The target is an HNH nuclease domain-containing protein from bacteria, and the binder is a helical minibinder of 65 residues.

Target sequence: MQLILCSQCGLQIHRSPYQIARSSIFFCSNKCHTLYKYGPETIKKRFLSKIEKQSDGCWLWKGVKNRKGYGQFGIDSKMLSCHRVSWKLYRGELPAGVHVLHKCDVRNCVNPDHLFLGTNKDNVIDSVHKGRRSQGIQHFRAKLNPDKVRTIRKMFRSDKFLKIKIARHFEVAVGTIKAVLDGITWKHVE

Starting binder: MSQEEELKELIQRFFAQLLRRARSVEERNAINDLFEATWQFGVEEGDPETQRRLIRAFRRYFAAQ

Co-folded model of the target and the binder:
Amino acid sequence: MQLILCSQCGLQIHRSPYQIARSSIFFCSNKCHTLYKYGPETIKKRFLSKIEKQSDGCWLWKGVKNRKGYGQFGIDSKMLSCHRVSWKLYRGELPAGVHVLHKCDVRNCVNPDHLFLGTNKDNVIDSVHKGRRSQGIQHFRAKLNPDKVRTIRKMFRSDKFLKIKIARHFEVAVGTIKAVLDGITWKHVE
Amino acid sequence: MSQEEELKELIQRFFAQLLRRARSVEERNAINDLFEATWQFGVEEGDPETQRRLIRAFRRYFAAQ
Repeated sequence: MQLILCSQCGLQIHRSPYQIARSSIFFCSNKCHTLYKYGPETIKKRFLSKIEKQSDGCWLWKGVKNRKGYGQFGIDSKMLSCHRVSWKLYRGELPAGVHVLHKCDVRNCVNPDHLFLGTNKDNVIDSVHKGRRSQGIQHFRAKLNPDKVRTIRKMFRSDKFLKIKIARHFEVAVGTIKAVLDGITWKHVE
Repeated sequence: MSQEEELKELIQRFFAQLLRRARSVEERNAINDLFEATWQFGVEEGDPETQRRLIRAFRRYFAAQ
């Protein structure tokens, strides 16, 4: 028996030379195995390995998708919605009855900056609008870009334009302008 | 229980067994990727005959344990 360290907590444990030759990780308990197995950084690495970041800011899922085009991610023999996993990884826990919706209307996008929470009422409205929005998914994705976001912020800082006037100029909802100005969306654009 | 729902349960049960026996992060990641592929081809893309064939195979596997 040789002394080795628990891969999760660092507690010294004993393993045979045979066991050491056959594994690179060891655990002092089922608790530490579970913490390592479900650790946010381990899950996050696998999650990020399945995305392709686009120039428009979308993170497109390269993995499997369901029939409706939403990305799917398998953890512990459960099939999960990728955009909900992304929310949990970057934003926190999800309340019961809350849906994670796409600001970009790209179903396989998992960029947390392109996601928002909604209720069943919001989900129904979004589903109706997806018929109209999906007709121009690439067009809708191009409605705002970094240059337009900078212009929106500049126009508002000048105090010459109301949010509703800016929204009309860029042909977006006033809520979209508010999200940009409040720093909820497009946080990485100066 | 529908055919597709039975298939989902059988797939989940099979891969839960594999995951309990996994010995490394690399093996777990590989098993999860196999789970995703099996789900995609069996559940999301599988026609009814493919699903029936998969169900029969999983039933035989579990009966043999």

The target's site combines helical residues (including Tyr36, Lys37, Arg46 and Lys50), strand residues (Gln72 to Ile75, Lys78 and Met79) and loops (Val64 to Arg67, Asp76 and Ser77). All structures and binding outcomes here come from computation, and none is measured. Every replacement is in the binder, and each candidate is built from and compared with the incumbent, the best design so far.

## Position 25

Binder Val25, on helix 2, rests against target Tyr36. Should we worry about V25L?

No, predicted binding is about the same, and the starting design stays. Leucine keeps Tyr36 and also reaches target Thr42, without evident benefit.

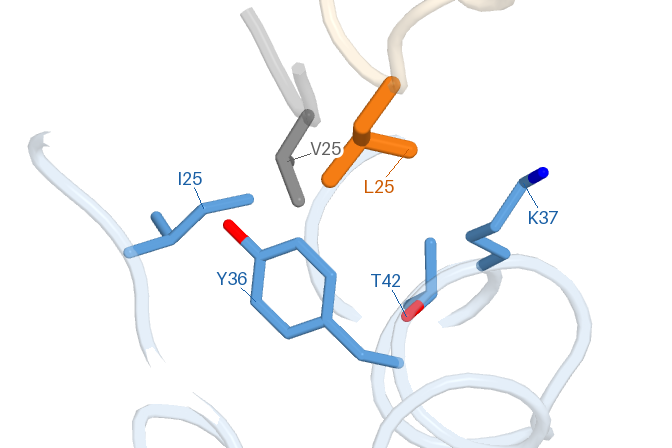
V25L near target Tyr36 and Thr42, with the old side chain gray, the new one orange and target residues blue. Dashes in these pictures mark polar contacts in a single prediction; a bond that most other predictions lack is treated as absent in the text.

## Positions 29 and 44

On helix 2, binder Asn29 packs against target Arg46, while Glu44 lies against target Asn66 and hydrogen-bonds with Arg67. Do N29E and E44S improve the fit?

No, predicted binding is far worse, with no reliable docking. Serine may be too short to reach Arg67's backbone, but either replacement could be responsible.

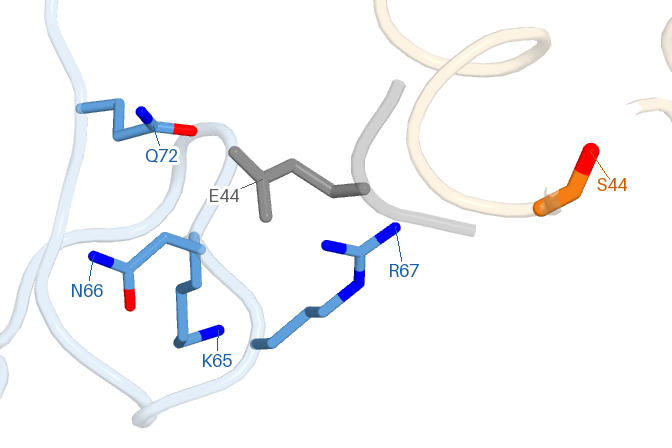
E44S, overlaid on the incumbent's pose, near target Asn66 and Arg67.

## Position 36

Binder Glu36, midway along helix 2, forms salt bridges with target Arg46 and Lys50, hydrogen-bonds to Gly74's backbone and packs against Val64 and Met79. Is binding up, down or flat after E36H?

Sharply down in the prediction, which finds no convincing complex. A largely neutral ring probably cannot substitute for a carboxylate beside these positive charges.

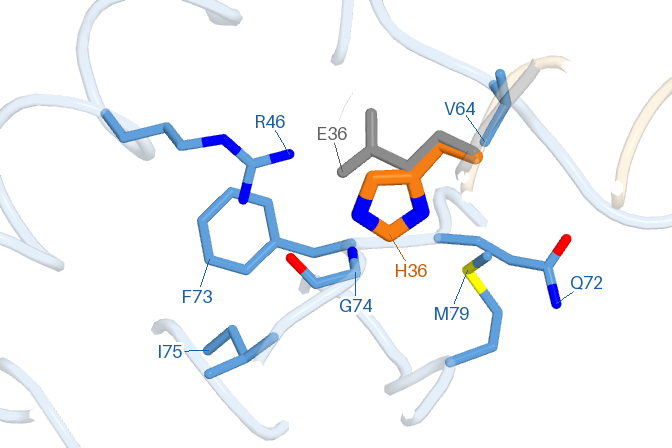
E36H, overlaid on the incumbent's pose, near target Arg46, Gly74 and Met79.

## Positions 19 and 44

Binder Leu19, on helix 1, packs against target Asp76 and Ser77, and Glu44 holds the Asn66–Arg67 loop. Where does a candidate with L19M and E44M land?

Below the incumbent in predicted binding. Met19 only grazes its partners, and Met44 keeps Asn66 but loses the Arg67 hydrogen bonds. New bonds elsewhere, to target Asp76 and Ser77, apparently cannot offset these losses.

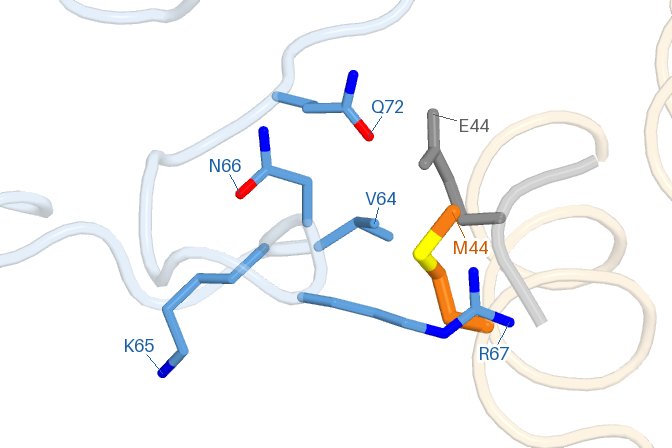
E44M near target Asn66, Arg67 and Gln72.

## Positions 4 and 25

Binder Glu4, on helix 1, forms a salt bridge with target Arg67, and Val25 meets target Tyr36. Are E4S and V25F cause for concern?

Yes, binding is predicted to worsen. Ser4 loses the bridge, Phe25 leaves Tyr36 and merely brushes Thr42, and binder Arg28 stops packing against target Lys37. The lost charge, the bulky ring or both may be to blame.

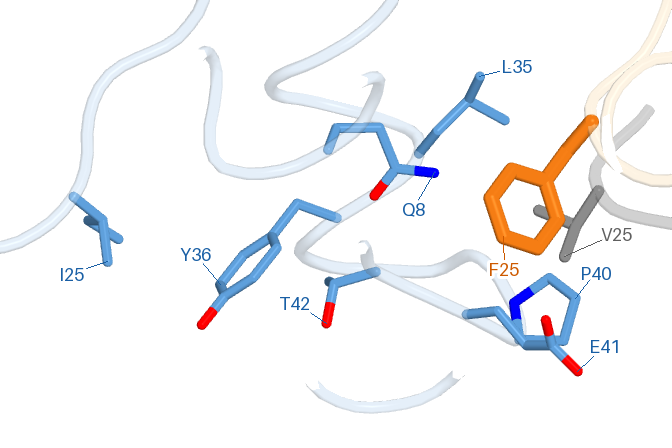
V25F near target Tyr36 and Thr42.

## Positions 15, 19 and 44

Binder Phe15, on helix 1, grazes target Ser77; Leu19 packs against Asp76 and Ser77, and Glu44 bonds with Arg67. Do F15H, L19A and E44L make a better match?

No, computed binding falls steeply, and the binder's placement becomes uncertain. Alanine offers less packing surface and leucine's side chain cannot hydrogen-bond, so both target loops may lose support.

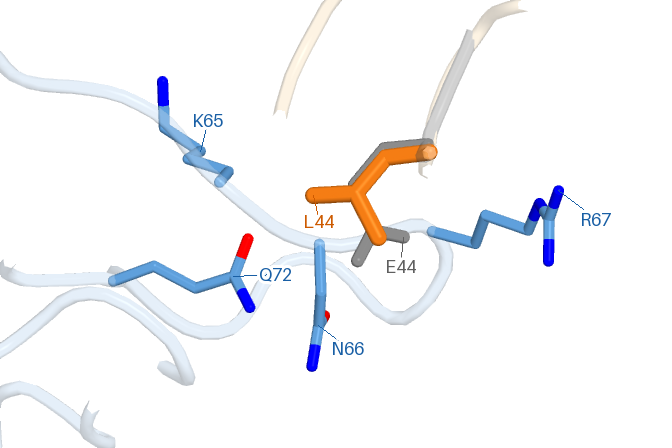
E44L, overlaid on the incumbent's pose, near target Asn66 and Arg67.

## Positions 12 and 35

Binder Gln12, on helix 1, lightly touches target Ser77 and Lys78. Phe35, on helix 2, covers those residues, Gly74 and Met79. Do Q12V and F35N move binding up, down or neither?

Predicted binding is flat, so neither is kept. Both new residues hydrogen-bond with Ser77, Val12 packs against Lys78, and binder Trp39 bonds to target Gln72. These gains may balance the lost ring packing and the lost bridge from binder Asp33 to target Arg46.

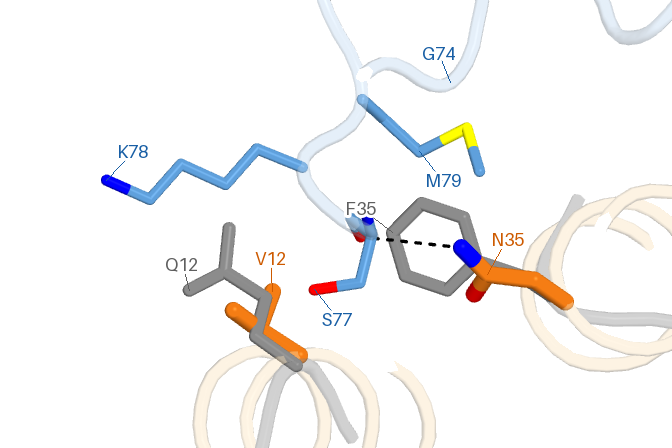
F35N and Q12V near target Ser77, Lys78 and Met79.

## Positions 32 and 46

Binder Asn32, on helix 2, packs against target Arg46, while the binder's own Gly46 sits in a loop without steady target contact. Where do N32H and G46A place the candidate?

Above the incumbent in predicted binding, and both are carried forward. His32 keeps Arg46, adds packing against Ile75 and hydrogen-bonds to Asp76's backbone. That seems the likelier cause, although Ala46, still without steady contact, could stiffen its loop.

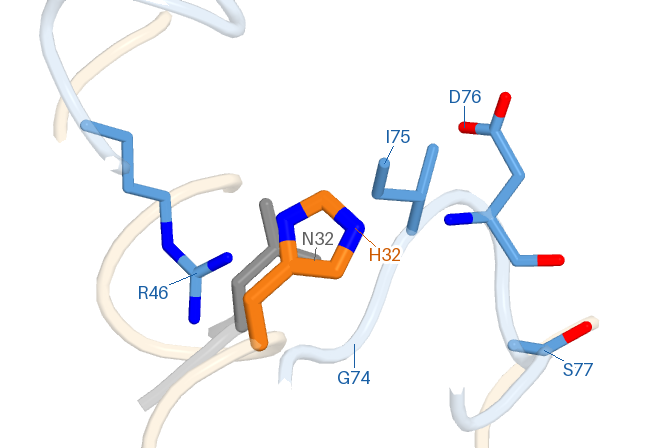
N32H near target Arg46, Ile75 and Asp76.

## Position 28

Binder Arg28, on helix 2, packs against target Tyr38 and the like-charged Lys37, and forms a salt bridge with Asp76. Could R28V wreck binding?

Yes, the prediction is far worse and gives no dependable pose. Any relief from repulsion is probably outweighed by losing arginine's reach and polar tip.

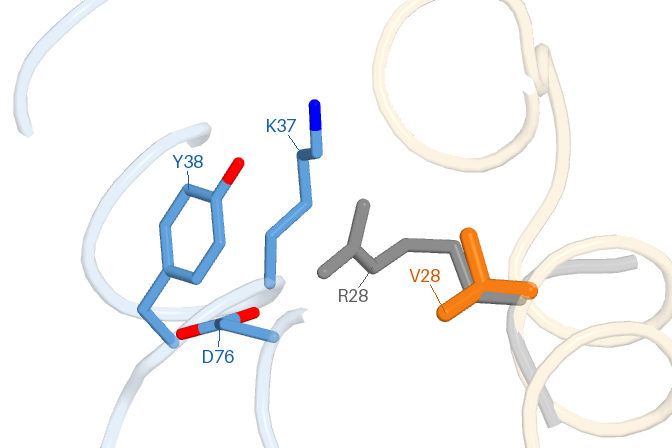
R28V, overlaid on the incumbent's pose, near target Lys37, Tyr38 and Asp76.

## Positions 16, 24 and 25

Binder Ala16, on helix 1, grazes target Ser77, loop residue Ser24 has no steady partner, and Val25 rests on target Tyr36. Do A16L, S24G and V25I improve complementarity?

No, modelled binding worsens. Leu16 only skims Asp76 and Ser77, Gly24 finds no partner, and Ile25 trades Tyr36 for Thr42. Losing Tyr36 may matter, as it may with Phe25, but neither case is isolated.

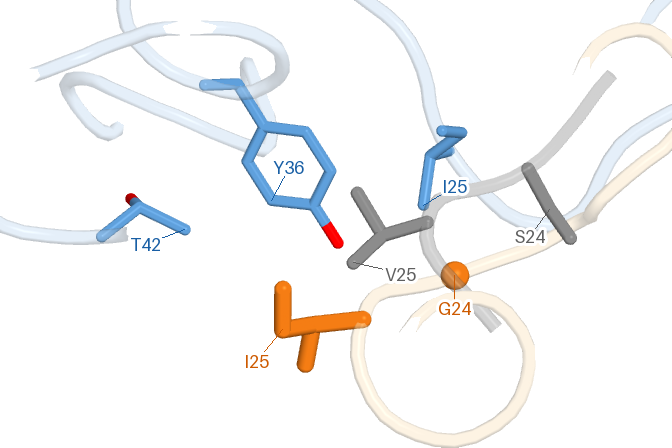
V25I and S24G near target Tyr36 and Thr42.

## Positions 28 and 36

Binder Arg28 meets target Lys37, Tyr38 and Asp76, while Glu36 links Arg46 and Lys50 to the Gly74 strand. Up, down or flat after R28A and E36S?

Far down, by prediction, with no trustworthy docking. Two long, charged side chains become short and neutral, and either loss might suffice.

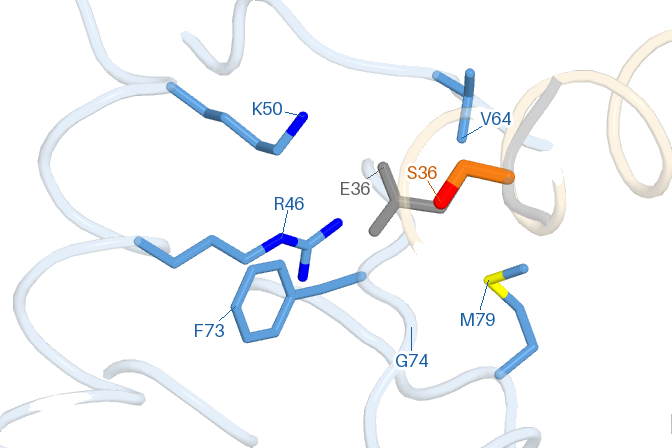
E36S, overlaid on the incumbent's pose, near target Arg46, Lys50 and Gly74.

## Positions 19, 25 and 36

Binder Leu19 lies against target Asp76 and Ser77, Val25 against Tyr36, and Glu36 beside Arg46, Lys50 and Gly74. Where does the combination of L19R, V25Y and E36W land?

Far below the incumbent in predicted binding, without a settled pose. All three add bulk, and tryptophan also removes the negative charge at position 36, a plausible but unproven culprit.

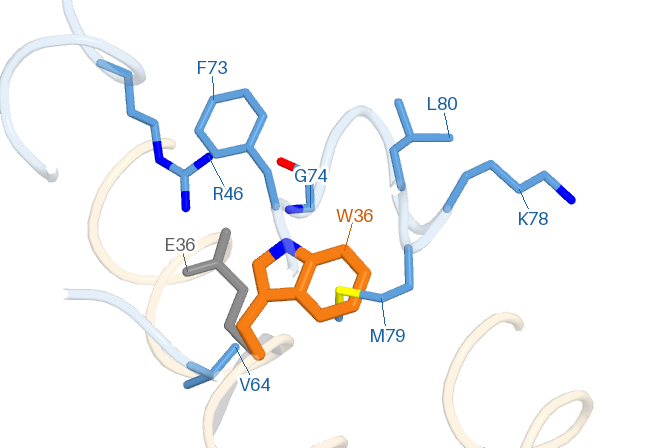
E36W, overlaid on the incumbent's pose, near target Arg46, Gly74 and Met79.

## Positions 39, 40 and 44

Late in helix 2, binder Trp39 packs against target Met79, Gln40 against Val64, and Glu44 against the Asn66–Arg67 loop. Should W39V, Q40E and E44K worry us?

Yes, binding is expected to be much weaker, and no credible complex emerges. Valine offers Met79 less surface and lysine brings positive charge toward Arg67, though the effects cannot be separated.

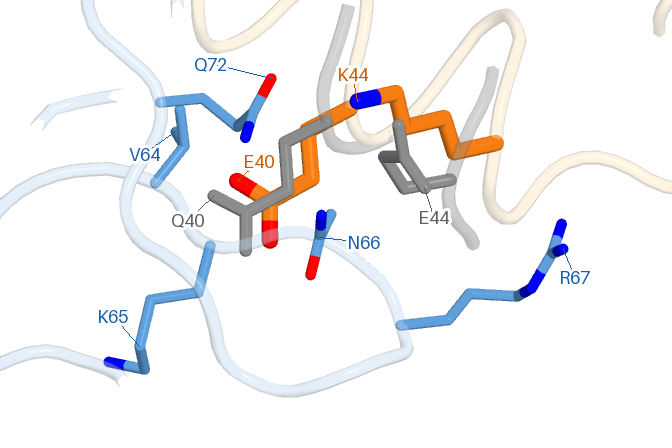
E44K and Q40E near target Val64, Asn66 and Arg67.

## Position 37

Binder Ala37, on helix 2, only brushes target Val64. Does A37R improve the interface?

Yes, predicted binding improves, and this becomes the incumbent. Arg37 still just brushes Val64, so its own contacts do not explain the gain. Elsewhere, binder Val25 gains packing against target Lys37 and Glu44 hydrogen-bonds to target Gln72, suggesting an indirect effect.

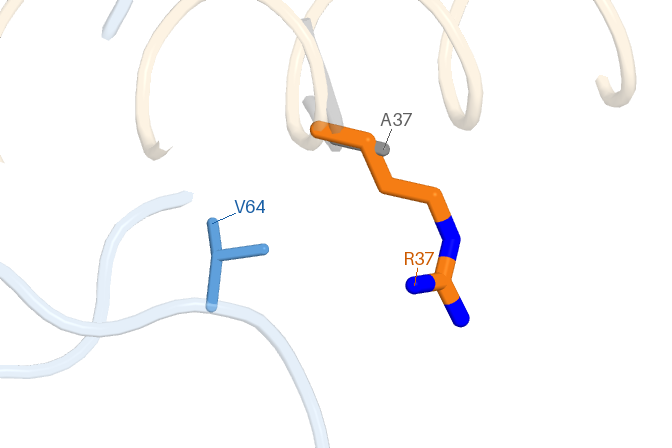
A37R near target Val64.

## Position 36 again

Binder Glu36 pairs with target Arg46 and Lys50, bonds to Gly74's backbone and packs against Val64, Phe73 and Met79. Does binding rise, fall or hold after E36D?

It holds roughly level in the prediction, and Glu36 stays. The shorter aspartate loses the salt bridges and some packing but retains Val64, Met79 and the Gly74 bond. Negative charge and that backbone bond may therefore matter more than direct bridges.

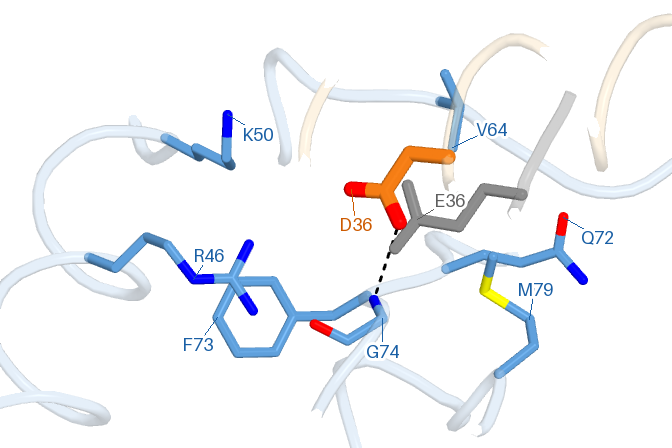
E36D near target Arg46, Lys50 and Gly74.

## Positions 24, 32 and 58

Binder Ser24 now grazes target Lys37, His32 meets target Arg46, Ile75 and Asp76, and Phe58, on helix 3, has no steady target contact. Where do S24G, H32E and F58Y leave the candidate?

Ahead in predicted binding, and all three join the incumbent. Glu32 keeps histidine's contacts, Gly24 skims target Ile25, Tyr36 and Lys37, and Tyr58 remains off the interface. Binder Arg28 loses its Asp76 bridge, which thus seems dispensable. Negative charge near Arg46 may help, but no replacement can be singled out.

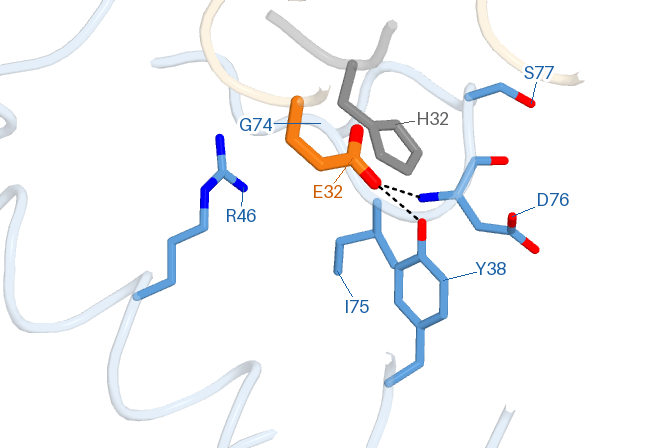
H32E near target Arg46, Ile75 and Asp76.

## Positions 20, 28 and 36

Binder Arg20, on helix 1, grazes target Lys37. Arg28 bonds to that residue's backbone and packs against it and Tyr38, while Glu36 holds Arg46, Lys50 and Gly74. Is there a risk in R20N, R28H and E36Y?

Yes, predicted binding drops heavily, leaving the docking unresolved. Histidine lacks arginine's reach and tyrosine lacks glutamate's charge, and either could account for it.

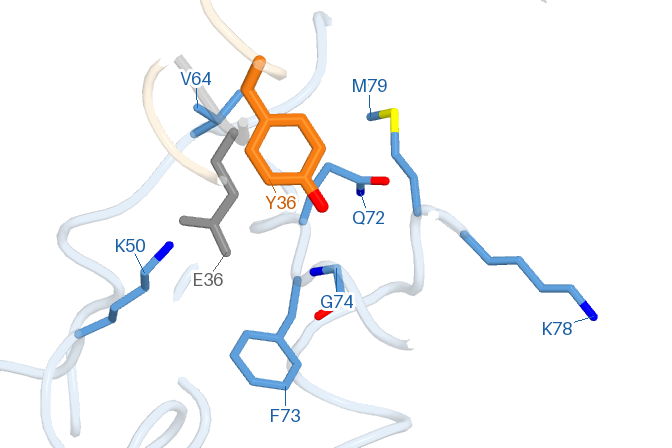
E36Y, overlaid on the incumbent's pose, near target Lys50, Gly74 and Met79.

## Positions 12, 16 and 32

Binder Gln12 and Ala16 lightly touch the target around Ser77. Glu32 packs against target Arg46 and Ile75 and bonds to Asp76's backbone. Do Q12H, A16Y and E32M tighten the fit?

No, computed binding is far worse. His12 bonds to Ser77 and packs against Lys78, while Tyr16 only grazes Ser77. Met32 keeps its packing and adds Gly74 but loses the Asp76 bond. That loss, or the missing charge, may contribute, though the contacts hardly explain so large a fall.

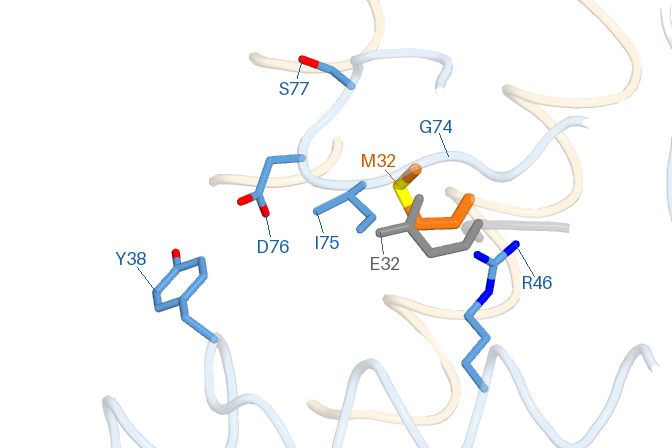
E32M near target Arg46, Ile75 and Asp76.

## What this target wants

The best design carries S24G, N32E, A37R, G46A and F58Y. Its modelled interface is confident, and its predicted binding is far better than the starting design's.

Final binder: MSQEEELKELIQRFFAQLLRRARGVEERNAIEDLFERTWQFGVEEADPETQRRLIRAYRRYFAAQ

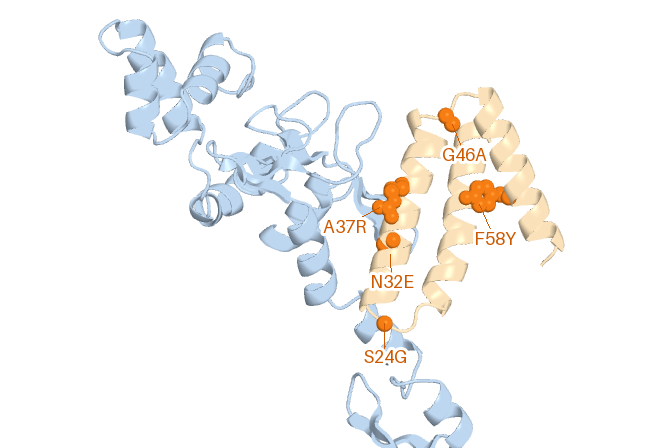
The final complex, with the target pale blue, the binder pale orange and side chains that differ from the start as orange spheres.

The predictions favor an interface carried by binder helix 2, with an acidic face of Glu32, Asp33 and Glu36 near target Arg46 and Lys50. The clearest preferences are an acid at binder position 36, able to bond to target Gly74's backbone, and a long arginine at 28, against target Lys37 and Tyr38. Position 32 appears to suit a polar side chain that reaches target Asp76's backbone, and arginine at 37 helps for unclear reasons.

With less certainty, since these positions change only in combinations, the predictions favor keeping binder Glu4 and Glu44 by target Arg67, Leu19 against target Asp76 and Ser77, and Trp39 against target Met79. Binder position 25 accepts valine or leucine against target Tyr36, and Phe35 can give way to asparagine, at least alongside Q12V. The replacements to avoid are those that remove the acid at 36 or shorten Arg28, and probably those that put a ring at 25 or strip the carboxylate from 44.